# Two Helices on a Charged, Proline-Studded Surface

The target is a host attachment protein from an Alphaproteobacteria bacterium, and the binder is a 73-residue minibinder. The site poses a mixed chemical problem. Prolines, threonines and an isoleucine offer shallow, mostly uncharged surface, while an arginine and two aspartates put charges of opposite sign close by. Much of the site is loop, where exposed backbone can also form hydrogen bonds. A binder must cover the greasy parts without leaving the charged ones unanswered.

No binding experiment supports the outcomes given here: they are computed predictions, and so are the structures.

Target sequence: MKKKITWIVVADGAHASIFQNDGPGKGITPTRYTQLTGDTRRSSEIASDGPGKTHSRGGHVQSAMEPSSDPHEQAAQDFIAHIADLLSNAHKAQEFERLILVAPPQALGDLRAALPADVSDLVSGELHKDLTHATIPDITEHLGDVLAV

Starting binder: SEKVRELEKLVEDFIIGNQVYINQAIELTEKIKEKGGKDKKLIKKLALNLQMFKAFVEKILKKIIDQIKKIMQ

Backbone model:
């Protein structure tokens, strides 16, 4: 049976894990890219805290100057762009041949927008769910409609 | 070299993957204890997690050993 390496990207705006499927019926396994997190520390330090002005770093004054460019939204977009760069580099290194994207609609749309065309063309399925906190058995169960796990 | 870089990736996969399976087994065990062992769905999920963990370890160790053989050629 011809093996086709599929990467499954499970993400939201703050967390991501990448799993690998080695062919039909092979399930999924974690890769070295699991439990990736966005840099919420940098978001807090670069701009005034967004809605949660008292991140773990302690509070700072939040004022009516919270602009429409929410630092948390910017941090989520930056994190998604990092994931897209990671996928582009891994594709150039021939680590996967197919992608499945699992993310809530906003993060999935941001990821689609950030992926280069050659990587985006490898997306064969999408699940519009936030499974970043799900167990591997749960993720495997949800993939049944988009991948022969 | 390229062969060594590939070994490094495999070892990272092994270390990180072990952490994922172990952490999920701990989390499931805690949930089973919270339910007094009466939620059989959680017990089945723990069993499946452990079975997948066993399969992962077997597969990744074989890949690592094979890569070491390539390096030693």
């Amino acid at each position: 049976m011809k093996k086709k390496i599929t990467w499954i990207v499970v993400a939201d705006g703050a967390h991501a894990s990448i799993f690998q499927n080695d062919g039909p019926g092979k399930g999924i396994t974690p890769t070295r890219y699991t439990q990736l997190t966005g840099d919420t520390r940098r978001s807090s330090e670069i701009a005034s805290d967004g809605p949660g002005k008292t991140h773990s770093r302690g509070g700072h004054v939040q004022s009516a100057m919270e602009p429409s460019s929410d630092p948390h939204e910017q941090a989520a977009q930056d994190f998604i762009a990092h994931i897209a760069d990671l996928l582009s580099n891994a594709h150039k290194a021939q680590e996967f041949e197919r992608l499945i994207l699992v993310a809530p609609p906003q993060a999935l749309g941001d990821l689609r927008a950030a992926l280069p065309a050659d990587v985006s063309d490898l997306v064969s399925g999408e699940l519009h769910k936030d499974l970043t906190h799900a167990t591997i058995p749960d993720i495997t169960e949800h993939l049944g409609d988009v991948l022969a796990v | 070299s390229e062969k060594v870089r590939e070994l490094e990736k495999l070892v990272e996969d092994f270390i990180i993957g072990n952490q994922v399976y172990i952490n999920q087994a701990i989390e499931l065990t805690e949930k089973i204890k919270e339910k007094g062992g009466k939620d059989k769905k959680l017990i089945k999920k723990l069993a499946l997690n452990l079975q997948m963990f066993k399969a992962f370890v077997e597969k990744i160790l074989k890949k690592i050993i094979d890569q070491i053989k390539k390096i030693m050629q």

Two binder helices make the modelled contact. On helix 1, Glu12 and Asp13 face target Arg32, Val20 and Tyr21 lie near target Pro30, Thr34 and Ile136, and Gln24 reaches target Thr135 and Ile136. On helix 2, Lys45, Leu48, Asn49 and Met52 line up along target Pro137 and Asp138, Phe56 covers target Thr29 and Pro30, and Lys59 and Lys63 pair with target Asp22. Each mutant below is compared with the running best, which at first is this starting design.

## Asp138, Pro137 and the Arg32 side

The first mutant, K45R/M52Y, changes two helix 2 residues. Lys45 forms a salt bridge with target Asp138 and rests against Pro137; Met52 touches target Pro137 and Thr140. The mutant is less likely to bind, by the model, and the running best stands. Arg45 keeps the salt bridge but leaves Pro137, while Tyr52 trades Thr140 for Ile136. The lost lysine contact with the proline may be part of the cost.

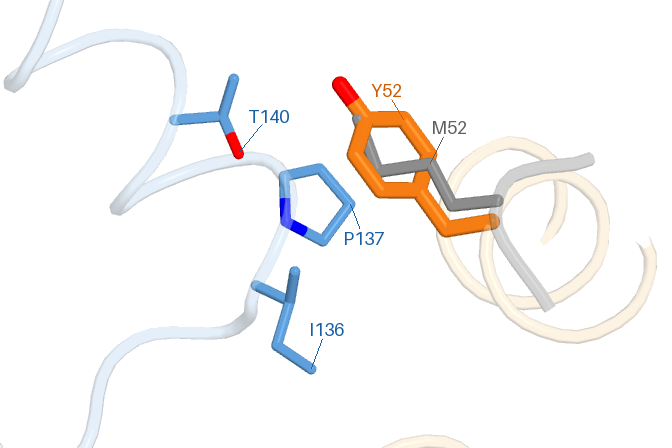
Close-up of M52Y beside target Ile136, Pro137 and Thr140, with the old side chain in gray, the new one in orange and the target in blue. Dashes in these pictures mark polar contacts in a single prediction; the text counts only contacts that most of the models share.

E12W/Q24L alters helix 1. Glu12 forms a salt bridge with target Arg32, and Gln24 lies on target Thr135 while its side chain hydrogen-bonds to the backbone of Ile136. By the model, this mutant is far less likely to bind and is set aside. The prediction does not settle on a reliable placement, so no new contacts can be read. Both substitutions remove polar partners, which plausibly hurts.

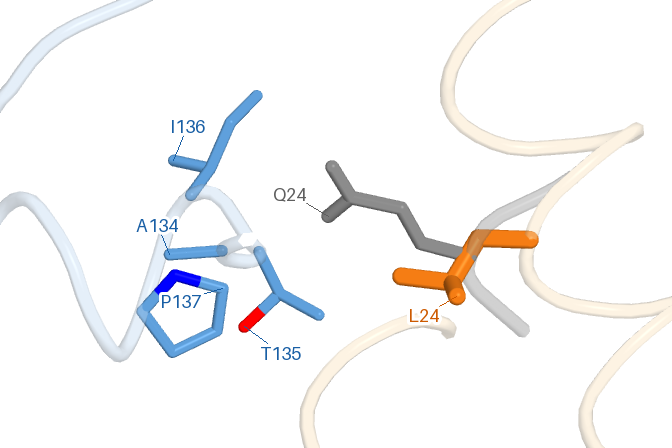
Close-up of Q24L near target Ala134, Thr135, Ile136 and Pro137.

I16Y/K45Y places a tyrosine on each helix. Ile16 lies against target Arg32, and Lys45 has the Pro137 and Asp138 contacts already described. The model rates the mutant less likely to bind; the running best is unchanged. Tyr16 still covers Arg32, and Tyr45 touches target Pro137, Asp138 and Glu141, with a hydrogen bond to Glu141. Even so, a neutral tyrosine cannot replace lysine's charge pairing with Asp138, a likely weakness. Elsewhere, Asp13 loses its salt bridge with Arg32, and Met52 its contact with Thr140.

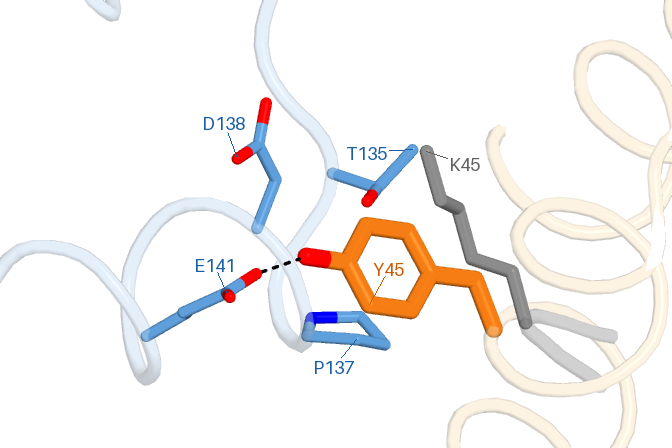
Close-up of K45Y with target Thr135, Pro137, Asp138 and Glu141.

## Asp22 and the Pro30 loop

In N49F/K59W, both changes bring large aromatic rings to helix 2. Asn49 sits on target Pro137, and Lys59 forms a salt bridge with target Asp22. Binding becomes far less likely, by the model, and neither substitution is kept. No trustworthy pose emerges to show where the rings go. Tryptophan carries no positive charge to answer Asp22, which may explain some of the loss.

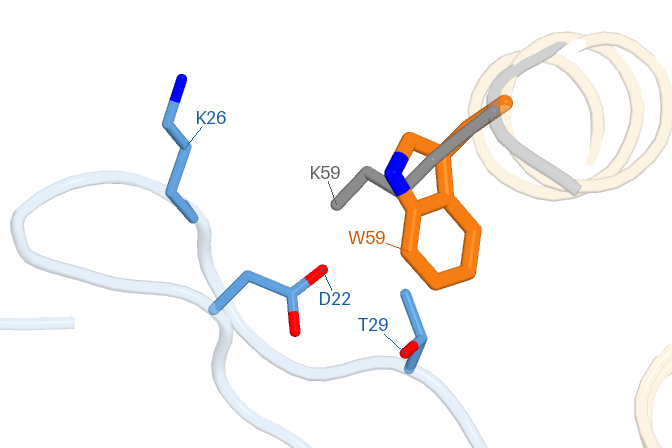
Close-up of K59W near target Asp22, Lys26 and Thr29.

Q24K/F56M returns to Gln24, with its contact to target Thr135 and hydrogen bond to the Ile136 backbone, and also changes Phe56, which covers target Thr29 and Pro30. Again the mutant is far less likely to bind, by the model, and the running best remains. The placement is too uncertain for its contacts to be described. Methionine gives up the aromatic surface that phenylalanine offers the proline, one possible reason among others.

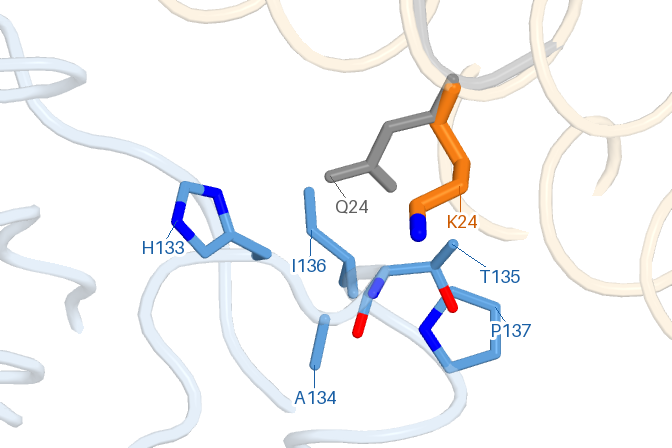
Close-up of Q24K, with the variant laid onto the earlier design's pose, near target His133, Ala134, Thr135, Ile136 and Pro137.

## The Thr135–Ile136 strip

N23K/Q24N changes neighbors on helix 1. Asn23 only grazes target Gln35, while Gln24 makes the contacts with Thr135 and Ile136 just described. This mutant is more likely to bind, by the model, and both substitutions are carried forward. Asn24 reproduces glutamine's contacts, Lys23 still only grazes Gln35, and Lys9 loses a salt bridge with target Glu95. These contacts do not explain the gain, nor show which substitution brings it.

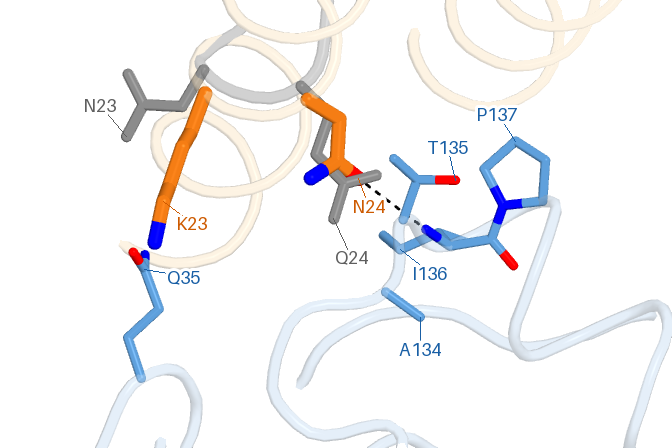
Close-up of Q24N and N23K with target Gln35, Ala134, Thr135, Ile136 and Pro137.

K9N/Y21R also works on helix 1. Lys9 lies along target Arg32 despite their like charges, and Tyr21 covers target Pro30 and Ile136. By the model the mutant is far less likely to bind, so the running best keeps both original residues. The pose is not dependable enough to give new contacts. Charged arginine is probably a poor substitute for an aromatic ring over proline and isoleucine.

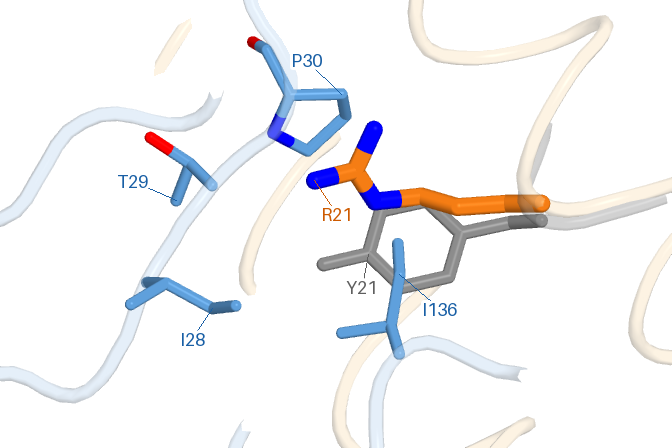
Close-up of Y21R, with the variant laid onto the earlier design's pose, near target Ile28, Thr29, Pro30 and Ile136.

N24Q/E27M brings glutamine back at 24 and replaces Glu27, which has only a marginal contact with target Thr135. The result is less likely to bind, by the model, and is not adopted. Gln24 holds the same Thr135 contact and Ile136 backbone hydrogen bond as asparagine, and Met27 stays marginal. Salt bridges even appear from Lys9 to target Glu95 and from Lys63 to target Asp22. The contacts therefore leave the decline unexplained.

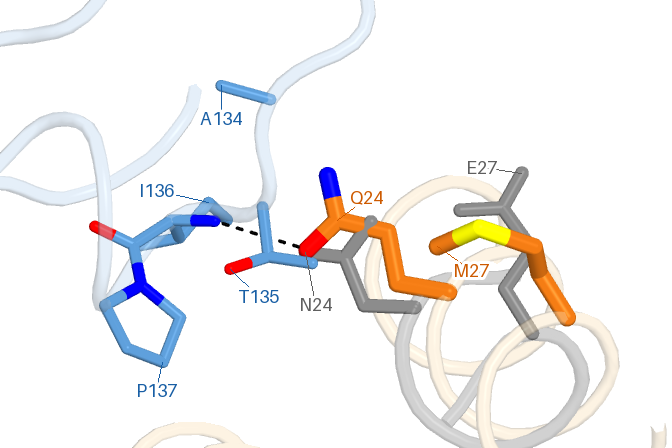
Close-up of N24Q and E27M with target Ala134, Thr135, Ile136 and Pro137.

## The Arg32 loop

D13Y/N49L touches both helices. Asp13 lies against target Thr31, forms a salt bridge with Arg32 and hydrogen-bonds to its backbone; Asn49 rests on target Pro137. The model finds this mutant more likely to bind, and it becomes the running best. Tyr13 now lies over Thr31 and Arg32, and its side chain hydrogen-bonds to the backbone of Pro30. Leu49 stays on Pro137, and Met52 gains Ile136. Lys9 and Glu12 lose their close contact with Arg32. Leucine is less polar than asparagine and may suit the proline better, but the pair is untested apart.

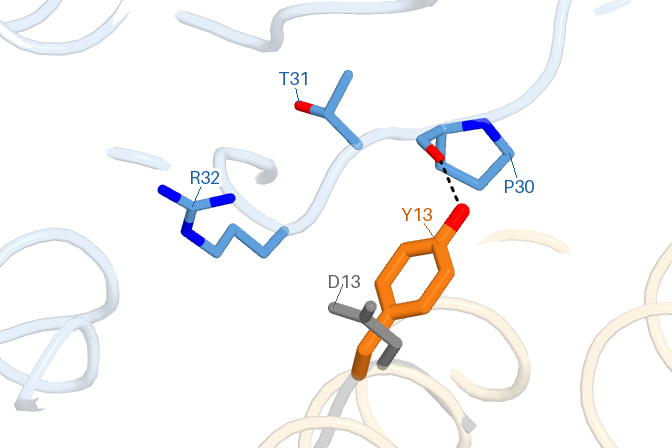
Close-up of D13Y beside target Pro30, Thr31 and Arg32, with the old binder laid onto the new pose.

I16V/V20R changes two helix 1 positions. In the running best, Ile16 touches target Thr34, and Val20 touches target Thr34 and Ile136. The mutant is less likely to bind, by the model, and is dropped. Val16 keeps Thr34. Arg20 reaches target Ser17 and the Thr34 backbone with hydrogen bonds and lies against Phe19 and Thr34, but leaves Ile136. That lost nonpolar contact may outweigh the new polar ones.

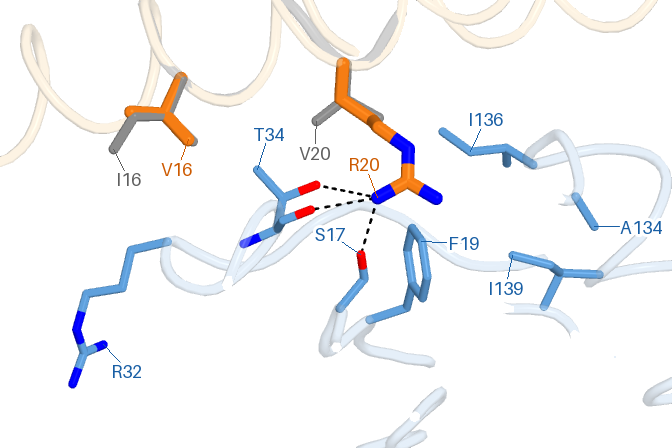
Close-up of V20R and I16V with target Ser17, Phe19, Arg32, Thr34, Ala134, Ile136 and Ile139.

Y13E/M52K puts a charge at each of two contact points. Tyr13 has the Pro30, Thr31 and Arg32 contacts just gained, and Met52 lies on target Ile136. The mutant proves far less likely to bind, by the model, and the tyrosine and methionine stay. With no firm pose, the new contacts are unknown. Lysine's charge is an unlikely match for isoleucine, though the share owed to Glu13 cannot be separated.

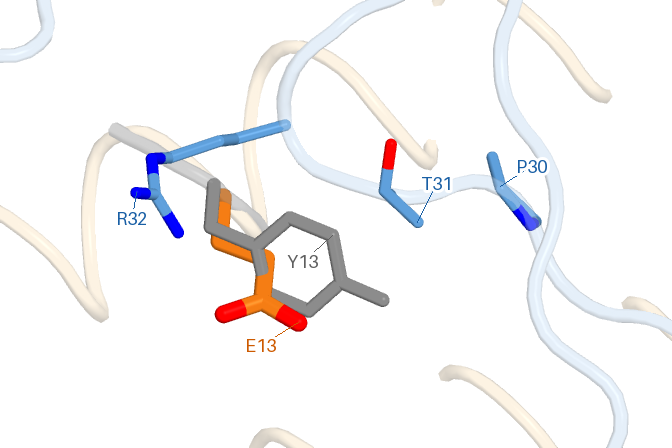
Close-up of Y13E, with the variant laid onto the earlier design's pose, near target Pro30, Thr31 and Arg32.

## Across the loop to Pro30 and Thr29

N24Q/F56Y pairs the return of glutamine on helix 1 with a new ring on helix 2. Asn24 holds target Thr135 and the Ile136 backbone, while Phe56 in the running best only brushes target Pro30. This mutant is more likely to bind, by the model, and both substitutions are carried forward. Gln24 repeats asparagine's contacts, and Tyr56 sits firmly on Thr29 and Pro30. Ile16 regains Arg32, Val20 meets Pro30 and Lys45 touches Asp138; in exchange, Tyr13 loses Pro30 and Thr31, and Met52 loses Ile136. The fuller contact at 56 is a reasonable explanation, though not an isolated one.

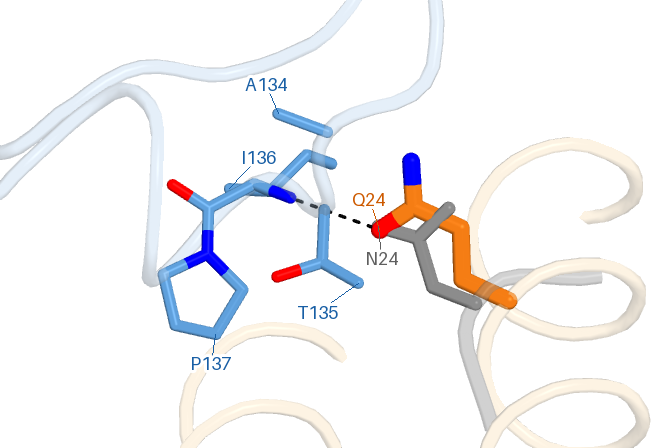
Close-up of N24Q with target Ala134, Thr135, Ile136 and Pro137.

K33R/A55K changes two residues, Lys33 on helix 1 and Ala55 on helix 2, that make no lasting contact with the target. It is about as likely to bind as the running best, by the model, which therefore stays in place. Neither new side chain finds a stable partner, in keeping with the flat result.

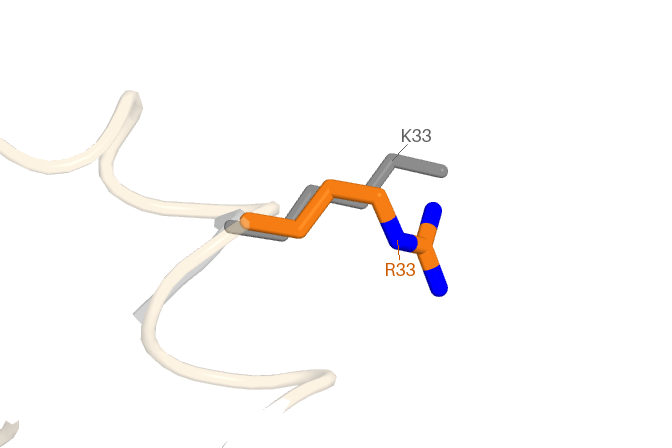
Close-up of K33R, where no target residue is close enough to be drawn.

## From Arg32 to Asp138, and back to Asp22

I16T/K45Y revisits two contact positions. Ile16 covers target Arg32; Lys45 touches target Pro137 and Asp138 and pairs with the latter's charge. The mutant is far less likely to bind, by the model, and is rejected. Thr16 merely skims Arg32 and Thr34. Tyr45 keeps its neighbors and hydrogen-bonds to target Glu141, but has no salt bridge, and Tyr56 loses Pro30. Threonine's smaller side chain may leave too little contact at 16.

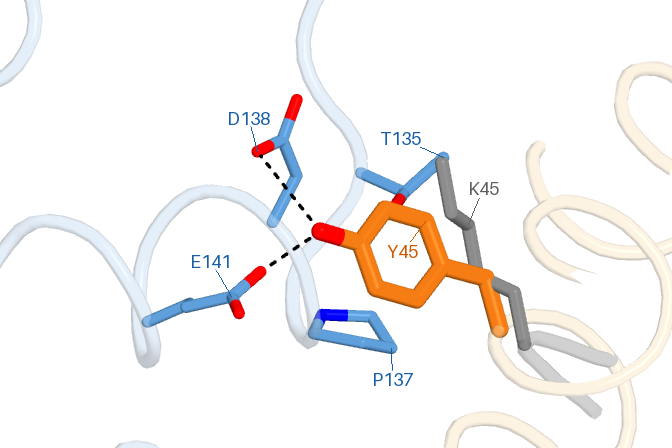
Close-up of K45Y with target Thr135, Pro137, Asp138 and Glu141.

M52L/K59Y stays on helix 2, where Met52 lies on target Pro137 and Lys59 forms its salt bridge with target Asp22. By the model, binding is far less likely, and the running best is retained. Leu52 still meets Pro137, whereas Tyr59 scarcely reaches Asp22. Loss of the charge pair is the most visible change and a plausible cause.

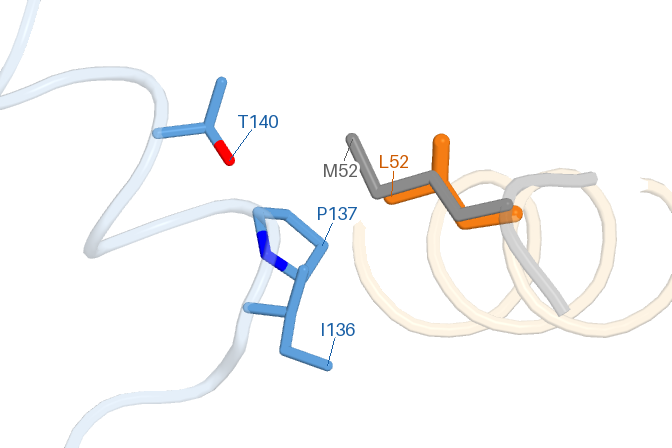
Close-up of M52L with target Ile136, Pro137 and Thr140.

K45R/Y56F makes two conservative changes on helix 2. Lys45 contacts target Pro137 and Asp138, and Tyr56 covers target Thr29 and Pro30. The mutant is less likely to bind, by the model, so lysine and tyrosine remain. Arg45 keeps the Asp138 salt bridge but loses Pro137; Phe56 keeps Pro30 but loses Thr29. Tyr13 recovers its Pro30 backbone hydrogen bond and Thr31 contact, yet this does not offset the decline. Reduced coverage at both changed positions may be responsible.

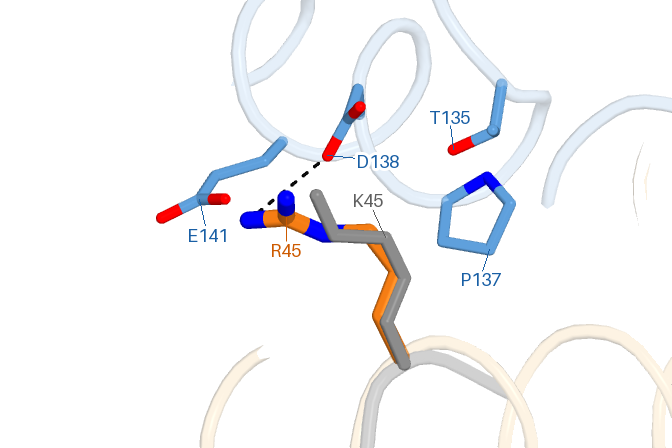
Close-up of K45R with target Thr135, Pro137, Asp138 and Glu141.

## The rim near Gln35

K23R/M72Q works at the margins. Lys23 on helix 1 just grazes target Gln35, and Met72 on helix 2 has no stable target contact. The mutant is about as likely to bind, by the model, and the running best is kept. Arg23 now lies against Gln35, while Gln72 remains without a partner. Contact at this rim seems to add little.

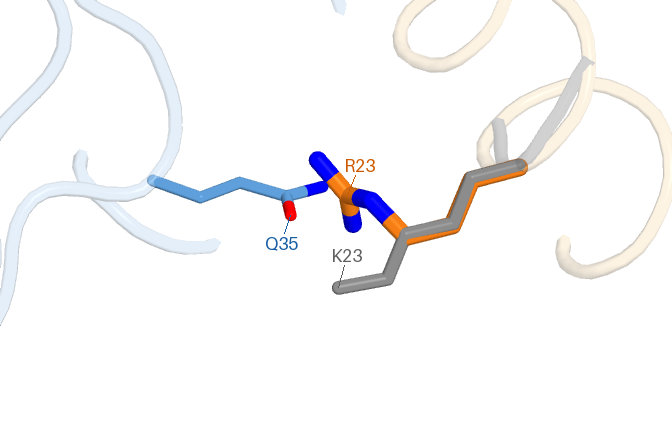
Close-up of K23R with target Gln35.

## The complete interface

The overall best design is therefore the one that came out of N24Q/F56Y. It differs from the start by D13Y, N23K, N49L and F56Y, with glutamine back at 24, and is far more likely to bind than the start, by the model.

Final binder: SEKVRELEKLVEYFIIGNQVYIKQAIELTEKIKEKGGKDKKLIKKLALLLQMFKAYVEKILKKIIDQIKKIMQ

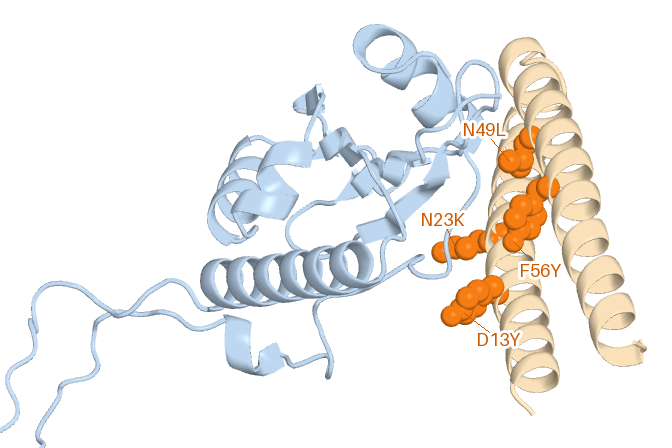
The whole final complex, with the target in pale blue, the binder in pale orange and the side chains that differ from the start as orange spheres.

## What this target wants from a binder

Every mutant here carries two substitutions, so the lessons are what the predictions favor, not proven single effects. On helix 1, they favor tyrosine at 13 and isoleucine at 16 beside target Arg32; valine, threonine and tyrosine at 16 all appear in weaker pairs. Valine at 20 and tyrosine at 21 suit the Pro30 side, where arginine at either position accompanies a loss. Position 24 calls for an amide that can hydrogen-bond to the Ile136 backbone: glutamine and asparagine both serve, while leucine and lysine fall in failing pairs.

On helix 2, the predictions favor lysine at 45, touching Pro137 while pairing with Asp138. Arginine and tyrosine there each occur in two weaker mutants. Leucine at 49 and methionine at 52 suit Pro137, and tyrosine at 56 covers Thr29 and Pro30. Lysine at 59 answers Asp22, a role that neutral tryptophan and tyrosine cannot fill. The changes to avoid are those that strip charge from the lysines facing the aspartates or set charge against the proline and isoleucine surface. Positions 33, 55 and 72, away from the contact, appear tolerant of the changes tried and offer little to gain.